Scientist: The target is a CdiI immunity protein domain-containing protein from Methylocystis sp., and the binder is a nanobody.

Target sequence: MPAPKPTPEFKSIVGVFCPYADEVYSSAEEMVDAGWQTLLESQLETAKAYIEELVSGKYSEEELRDVWRASNANVSPFRGAEGSCTEFLEFIRSRYDKFERSWESDE

Starting binder sequence: QVQLQESGGGLVQPGGSLRLSCAASGSISSLNVTGWYRQTPGNQRELVATIFGESDTKYADSLKGRFTISRENAENTVYLQMNSLKPEDTAIYYCKYTQYRLREESQTYWGQGTQVTVSS

Structure prediction before any mutation:
Amino acid sequence: MPAPKPTPEFKSIVGVFCPYADEVYSSAEEMVDAGWQTLLESQLETAKAYIEELVSGKYSEEELRDVWRASNANVSPFRGAEGSCTEFLEFIRSRYDKFERSWESDE
Amino acid sequence: QVQLQESGGGLVQPGGSLRLSCAASGSISSLNVTGWYRQTPGNQRELVATIFGESDTKYADSLKGRFTISRENAENTVYLQMNSLKPEDTAIYYCKYTQYRLREESQTYWGQGTQVTVSS
Repeated sequence: MPAPKPTPEFKSIVGVFCPYADEVYSSAEEMVDAGWQTLLESQLETAKAYIEELVSGKYSEEELRDVWRASNANVSPFRGAEGSCTEFLEFIRSRYDKFERSWESDE
Repeated sequence: QVQLQESGGGLVQPGGSLRLSCAASGSISSLNVTGWYRQTPGNQRELVATIFGESDTKYADSLKGRFTISRENAENTVYLQMNSLKPEDTAIYYCKYTQYRLREESQTYWGQGTQVTVSS
């Protein structure tokens, strides 16, 4: 069963992955957090829910790779037989709970 | 190329503790996952725990609370702390290192395995 098409919020997140992103971001966390930080506060729950659906266990690795390709991301960091799009999406989801939100940093 | 060096296994009594280490060296990517898997004779390797990046951890449900995975960034070393060990934890423990690469295909490396034996 095909996974749902990528949303604009998802496309914005995965757009941070470009061939030389490791020259801009010094860690995996920093890179993924930058993706989340492209979104407005009103968009965050929609993006989280979409990624949760993708990693729900309903979809195969290949179906998830199809979603990533349909997002028109510049890079598939998990590409090749030894990578996992599932694992990478789970990491992206995990950063929702931890990334620094600009509206919450006013103390 | 990445090289893995595992250590920390051995024989321990039930209720005891061990700490496994997996040190990665060579061409290290910032986008990496290190994990511990274990295998008993006649069975497939099973997930124990993973750490993605610096602190994103996951555990096999049955092992949560007794085992802790952590990373020491300065040495590219991942640890598995195993507490309250039981005979059923006896297995060969393998470090798995996967690096995701922005310009090349992903690569996975496996350690040689370290025996953990829990017996009285």

Where do they meet?

Colleague: The site spans target helices bearing Ala28, Glu87 and Phe91, and loops around Pro19 and Arg79. Numbering runs sequentially along each chain. All structures and binding outcomes here come from computation, not measurement.

Scientist: The starting binder is our incumbent, the best design so far. Its CDR3 Arg103 lies against target Pro19 and Tyr20, salt-bridges Asp22, and hydrogen-bonds with Pro19 and Arg79. Would Arg103Phe make the binder better?

Colleague: Probably not; it looks far worse. No reliable binding arrangement emerges, perhaps because phenylalanine lacks arginine's charge and side-chain hydrogen-bond donors.

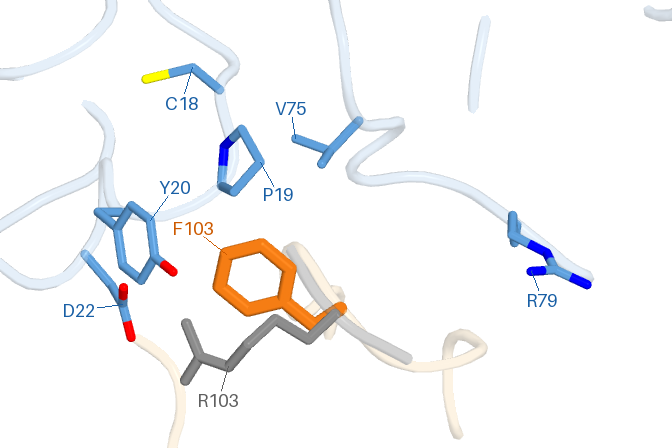
Arg103Phe, with the old side chain gray, the new one orange, and target residues including Pro19, Tyr20 and Asp22 blue. Dashes in these pictures mark polar contacts in a single prediction; only those that persist from model to model count as bonds in the text.

Scientist: In CDR2, Phe52 rests on target Glu87, Phe88 and Phe91. Could Phe52Ile weaken the interaction?

Colleague: Yes, the predicted weakening is large. Isoleucine reaches only Phe91, suggesting this helical surface needs the broad ring.

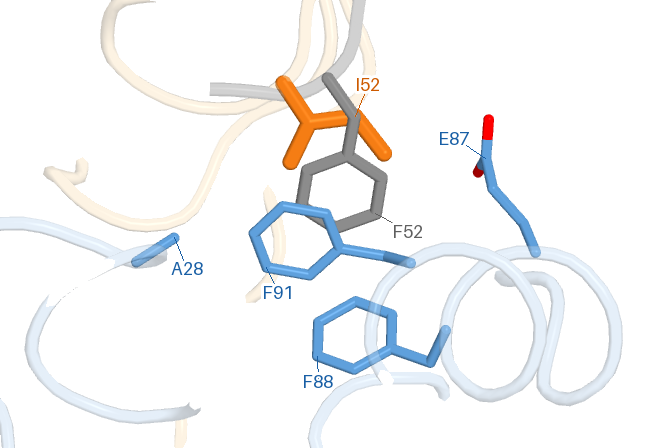
Phe52Ile beside target Glu87, Phe88 and Phe91.

Scientist: CDR2's Lys58 forms a salt bridge with target Glu90. Will the target be bound less tightly after Lys58Thr?

Colleague: Yes, less tightly in the prediction. Threonine makes no lasting contact, and losing the charge pair probably explains the cost.

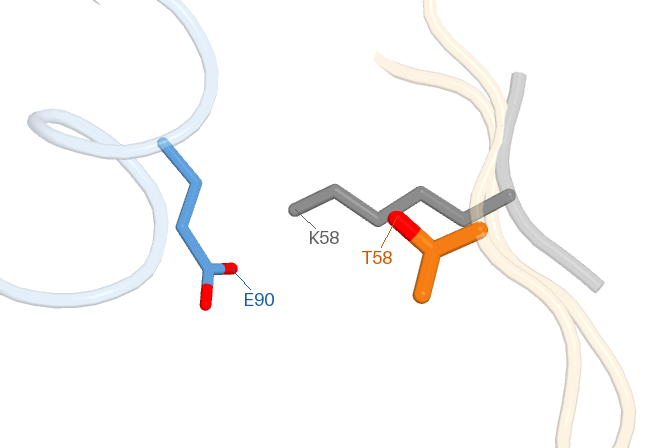
Lys58Thr beside target Glu90.

Scientist: The backbone of CDR3's Glu104 hydrogen-bonds to target Arg79. Does Glu104Trp weaken or strengthen the association?

Colleague: It is predicted to weaken it greatly. The binder cannot be placed with confidence, so contacts offer no explanation.

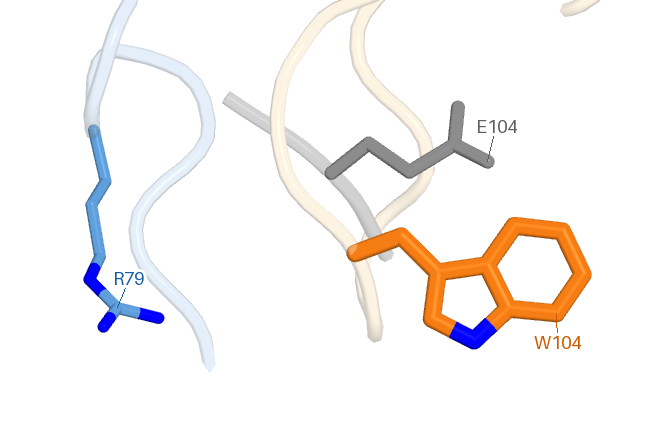
Glu104Trp with target Arg79.

Scientist: Back at binder Arg103, the partner of target Pro19, Tyr20 and Asp22, would Arg103Leu be an improvement?

Colleague: Probably not; it looks much worse. Leucine still covers Pro19 and Tyr20 but loses the salt bridge and the hydrogen bond to Pro19. Packing alone seems insufficient.

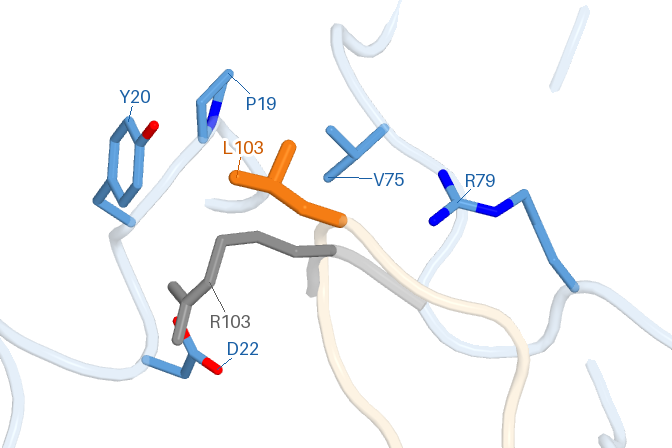
Arg103Leu among target Pro19, Tyr20 and Asp22.

Scientist: CDR1's Leu31 nestles against target Ala28, Met31 and Phe88. Could Leu31Phe weaken the interaction?

Colleague: Yes, it is expected to. Phenylalanine keeps those neighbours and adds target Phe17, but the larger ring may fit this hydrophobic patch less comfortably.

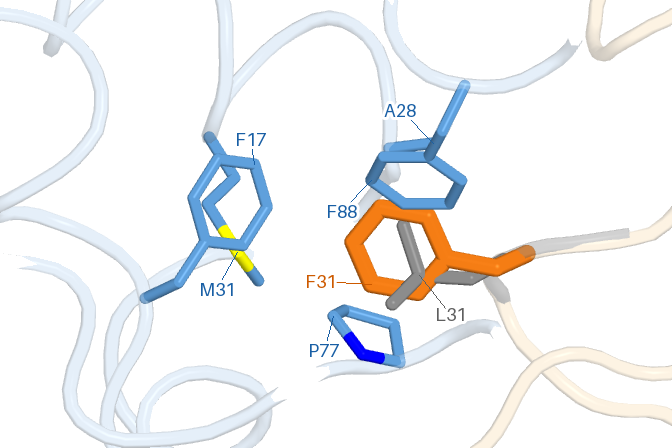
Leu31Phe among target Phe17, Ala28, Met31 and Phe88.

Scientist: CDR3's Thr98 only grazes target Glu82. Will Thr98Ser loosen binding?

Colleague: Yes, modelled binding is looser. Serine has no persistent contact, while binder Ser55 gains a hydrogen bond to target Glu29. The contacts leave the decline unexplained.

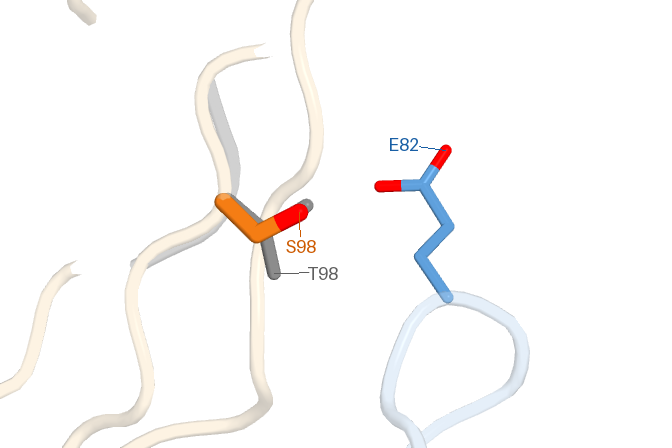
Thr98Ser near target Glu82.

Scientist: This step reverses the charge of binder Arg103, which pairs with target Asp22. Does Arg103Asp weaken or strengthen the association?

Colleague: It sharply weakens the computed association. Aspartate merely brushes target Arg79. It gives up arginine's interactions and may also be repelled by Asp22.

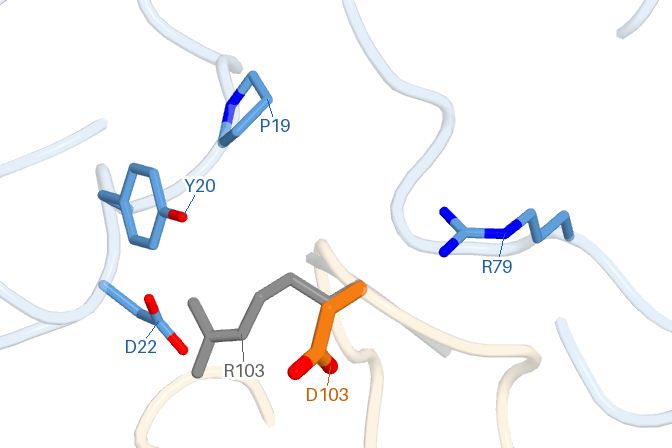
Arg103Asp with target Pro19, Tyr20, Asp22 and Arg79.

Scientist: Binder Glu104 holds target Arg79 through its backbone. Would Glu104Thr make the binder better?

Colleague: Probably not; it looks far worse. That bond survives, but binder Arg101 loses its hydrogen bond to target Pro77, and binder Leu102 and Arg103 lose contacts with target Pro19. Glutamate may help shape the loop.

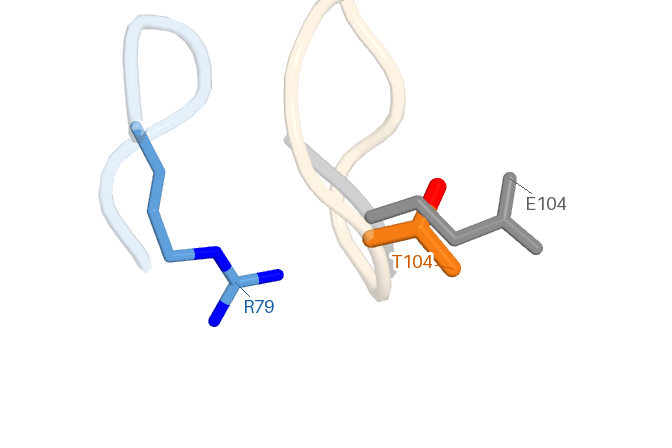
Glu104Thr beside target Arg79.

Scientist: CDR3's Tyr100 sits against target Pro77, Phe78, Gly83 and Phe88 and hydrogen-bonds to Glu87. Could Tyr100His weaken the interaction?

Colleague: Yes, severely, by prediction. Histidine touches Pro77 and Phe88 and bonds to Pro77's backbone, but loses the other partners. It is probably too short to span the site.

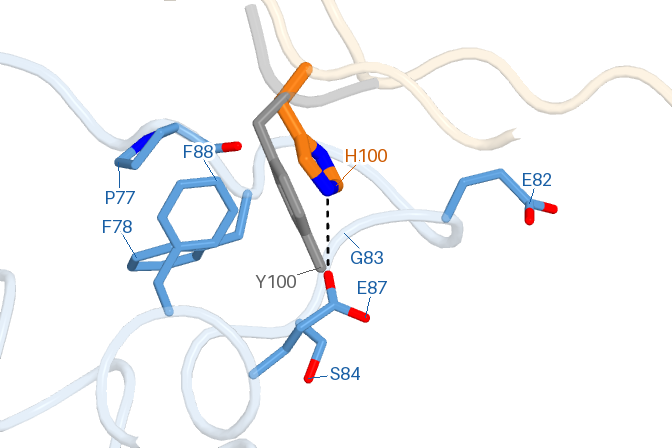
Tyr100His among target Pro77, Phe78, Glu87 and Phe88.

Scientist: Returning to binder Leu31, against target Ala28, Met31 and Phe88, will the target be held less tightly after Leu31Tyr?

Colleague: Yes, far less tightly, as modelled. Tyrosine trades Phe88 for target Ser27. Its bulk and polar hydroxyl plausibly both suit this patch poorly.

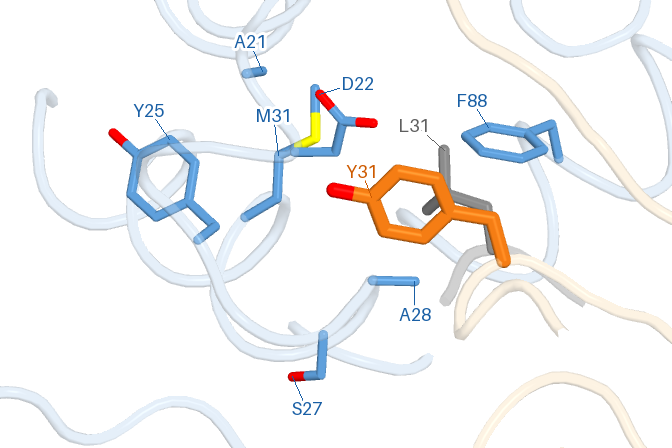
Leu31Tyr with target Ser27, Ala28, Met31 and Phe88.

Scientist: CDR3's Arg101 bonds backbone to backbone with target Pro77. Does Arg101Pro weaken or strengthen the association?

Colleague: It is expected to weaken it. Proline just skims target Asp22, and the Pro77 bond disappears, possibly because proline lacks an amide hydrogen and constrains the loop.

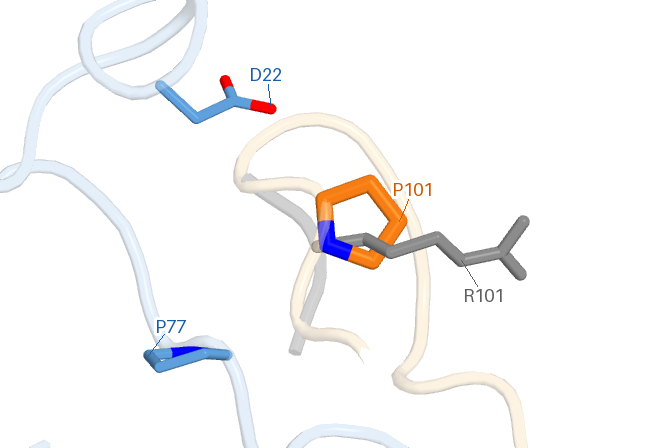
Arg101Pro near target Asp22 and Pro77.

Scientist: CDR3's Ser106 hydrogen-bonds to the target backbone at Pro77, Phe78 and Arg79. Would Ser106Asn improve the binder?

Colleague: Probably not; it looks much worse, with no dependable placement on the target. Asparagine may be too large to tuck against that backbone.

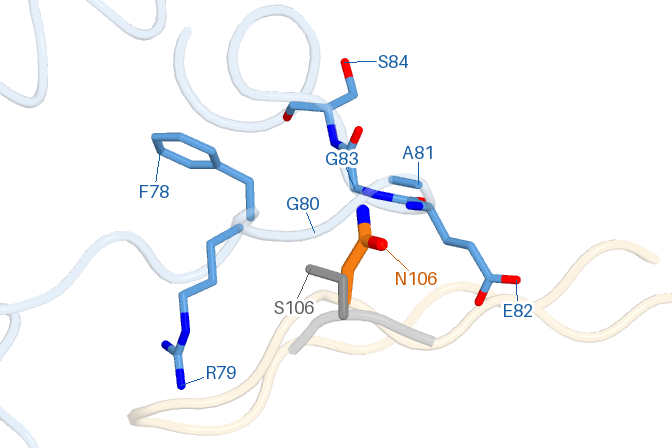
Ser106Asn, laid onto the incumbent's pose, beside the target loop from Phe78 to Ser84.

Scientist: Glu104Asp keeps the charge where the binder's backbone bonds to target Arg79. Could it weaken the interaction?

Colleague: Yes, a large loss is predicted. Aspartate retains that bond, but binder Arg103 loses its own to Arg79, and binder Ser106 those to target Pro77 and Phe78. Charge alone apparently cannot preserve the loop's geometry.

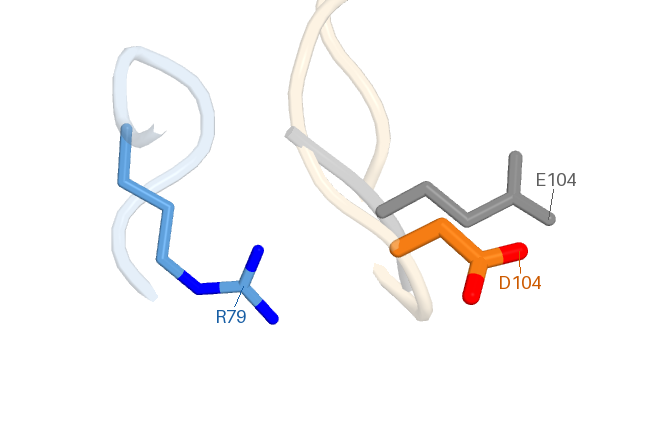
Glu104Asp beside target Arg79.

Scientist: CDR1's Ser30 lightly brushes target Asp22, Ser26, Ser27 and Ala28. Will the target be bound less tightly after Ser30Val?

Colleague: No, more tightly, by prediction, and this variant becomes the incumbent. Valine settles against Ser26 and Ser27, its branched side chain probably filling space that serine left open.

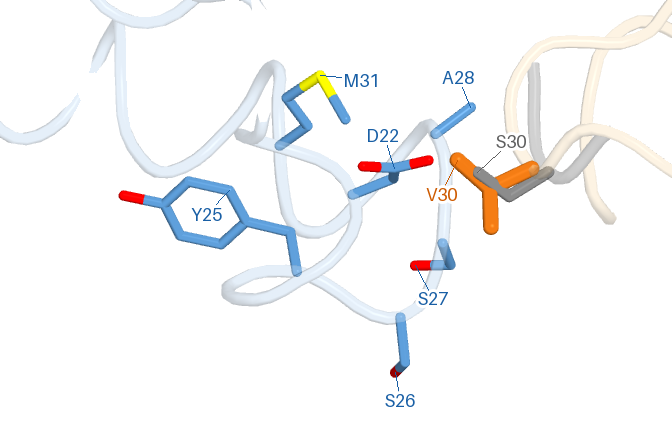
Ser30Val with target Asp22, Ser26, Ser27 and Ala28.

Scientist: In that new incumbent, CDR3's Thr108 touches target Glu82 and bonds to it through its own backbone. Does Thr108Ser weaken or strengthen the association?

Colleague: It strengthens the predicted association, so the incumbent now carries both changes. Serine stays against Glu82 and bonds through its side chain, while binder Tyr100 gains a hydrogen bond to target Ser84's backbone. Removing the methyl may let the hydroxyl orient better.

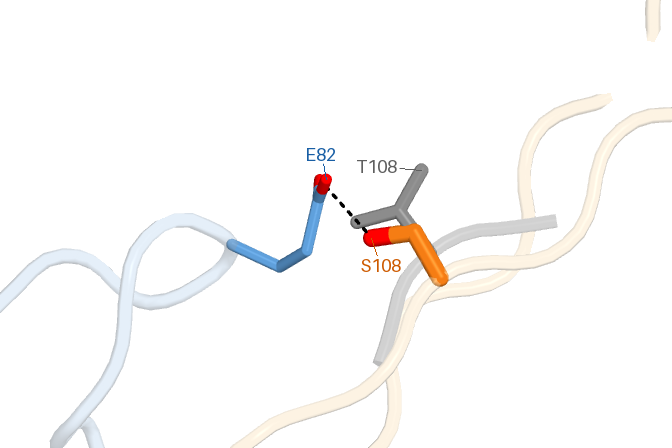
Thr108Ser beside target Glu82.

Scientist: Lys96, at the base of CDR3, scarcely reaches target Glu82. Would Lys96Asp make the binder better?

Colleague: Probably not; it looks far worse. Aspartate finds no stable partner and the binder shifts, its Val33 and Phe52 leaving target Glu87. A negative charge may be unwelcome near this acidic surface.

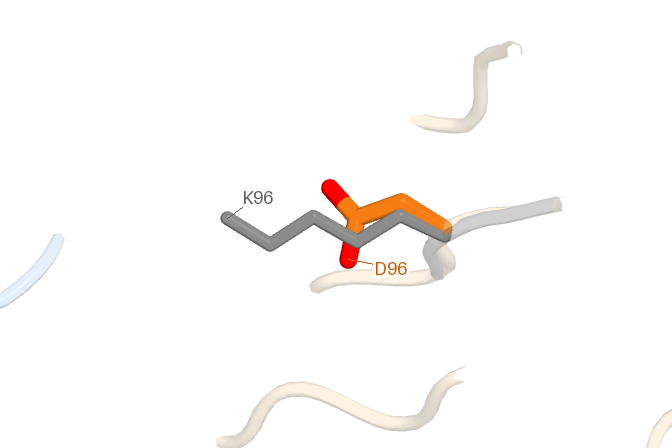
Lys96Asp, with the old binder laid onto the new pose and no target residue close enough to draw.

Scientist: Binder Thr98 makes only glancing contact with target Glu82. Could Thr98Lys weaken the interaction?

Colleague: Yes, weaker binding is predicted. Lysine lies along Glu82, bonds to its backbone and salt-bridges target Glu87. However, binder Arg101 loses its bond to target Pro77, and binder Leu102 leaves target Pro19. Disturbing the loop may cost more than the new contacts repay.

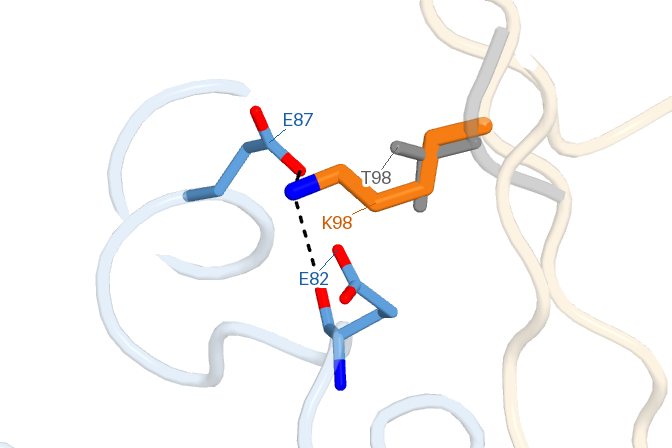
Thr98Lys with target Glu82 and Glu87.

Scientist: Which design comes out best overall?

Colleague: The one carrying Ser30Val and Thr108Ser. It is predicted to bind better than the start, with a confidently modelled interface.

Its sequence is: QVQLQESGGGLVQPGGSLRLSCAASGSISVLNVTGWYRQTPGNQRELVATIFGESDTKYADSLKGRFTISRENAENTVYLQMNSLKPEDTAIYYCKYTQYRLREESQSYWGQGTQVTVSS

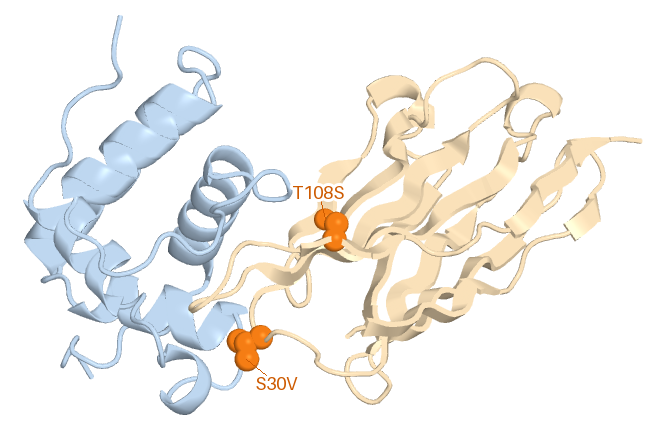
The whole final complex, with the target pale blue, the binder pale orange, and the Val30 and Ser108 side chains as orange spheres.

Scientist: What does this target want from a binder?

Colleague: The predictions favor a CDR3 fitted closely to the target's loops. On the binder, that means long, positive Arg103 facing target Asp22, Tyr100 offering both ring and hydroxyl, and small Ser106 against the target backbone. Glu104 and Thr98 seem to contribute indirectly. Against the helices, they favor aromatic Phe52, aliphatic Leu31 and positive Lys58. The gains come from modest changes: a compact hydrophobic side chain at binder position 30 and a small hydroxyl-bearing one at 108.

They argue against aromatic rings at binder position 31, proline at 101, aspartate at 96 or 103, and even a conservative change at 104. Added contacts appear to be a poor trade when they displace those CDR3 already makes.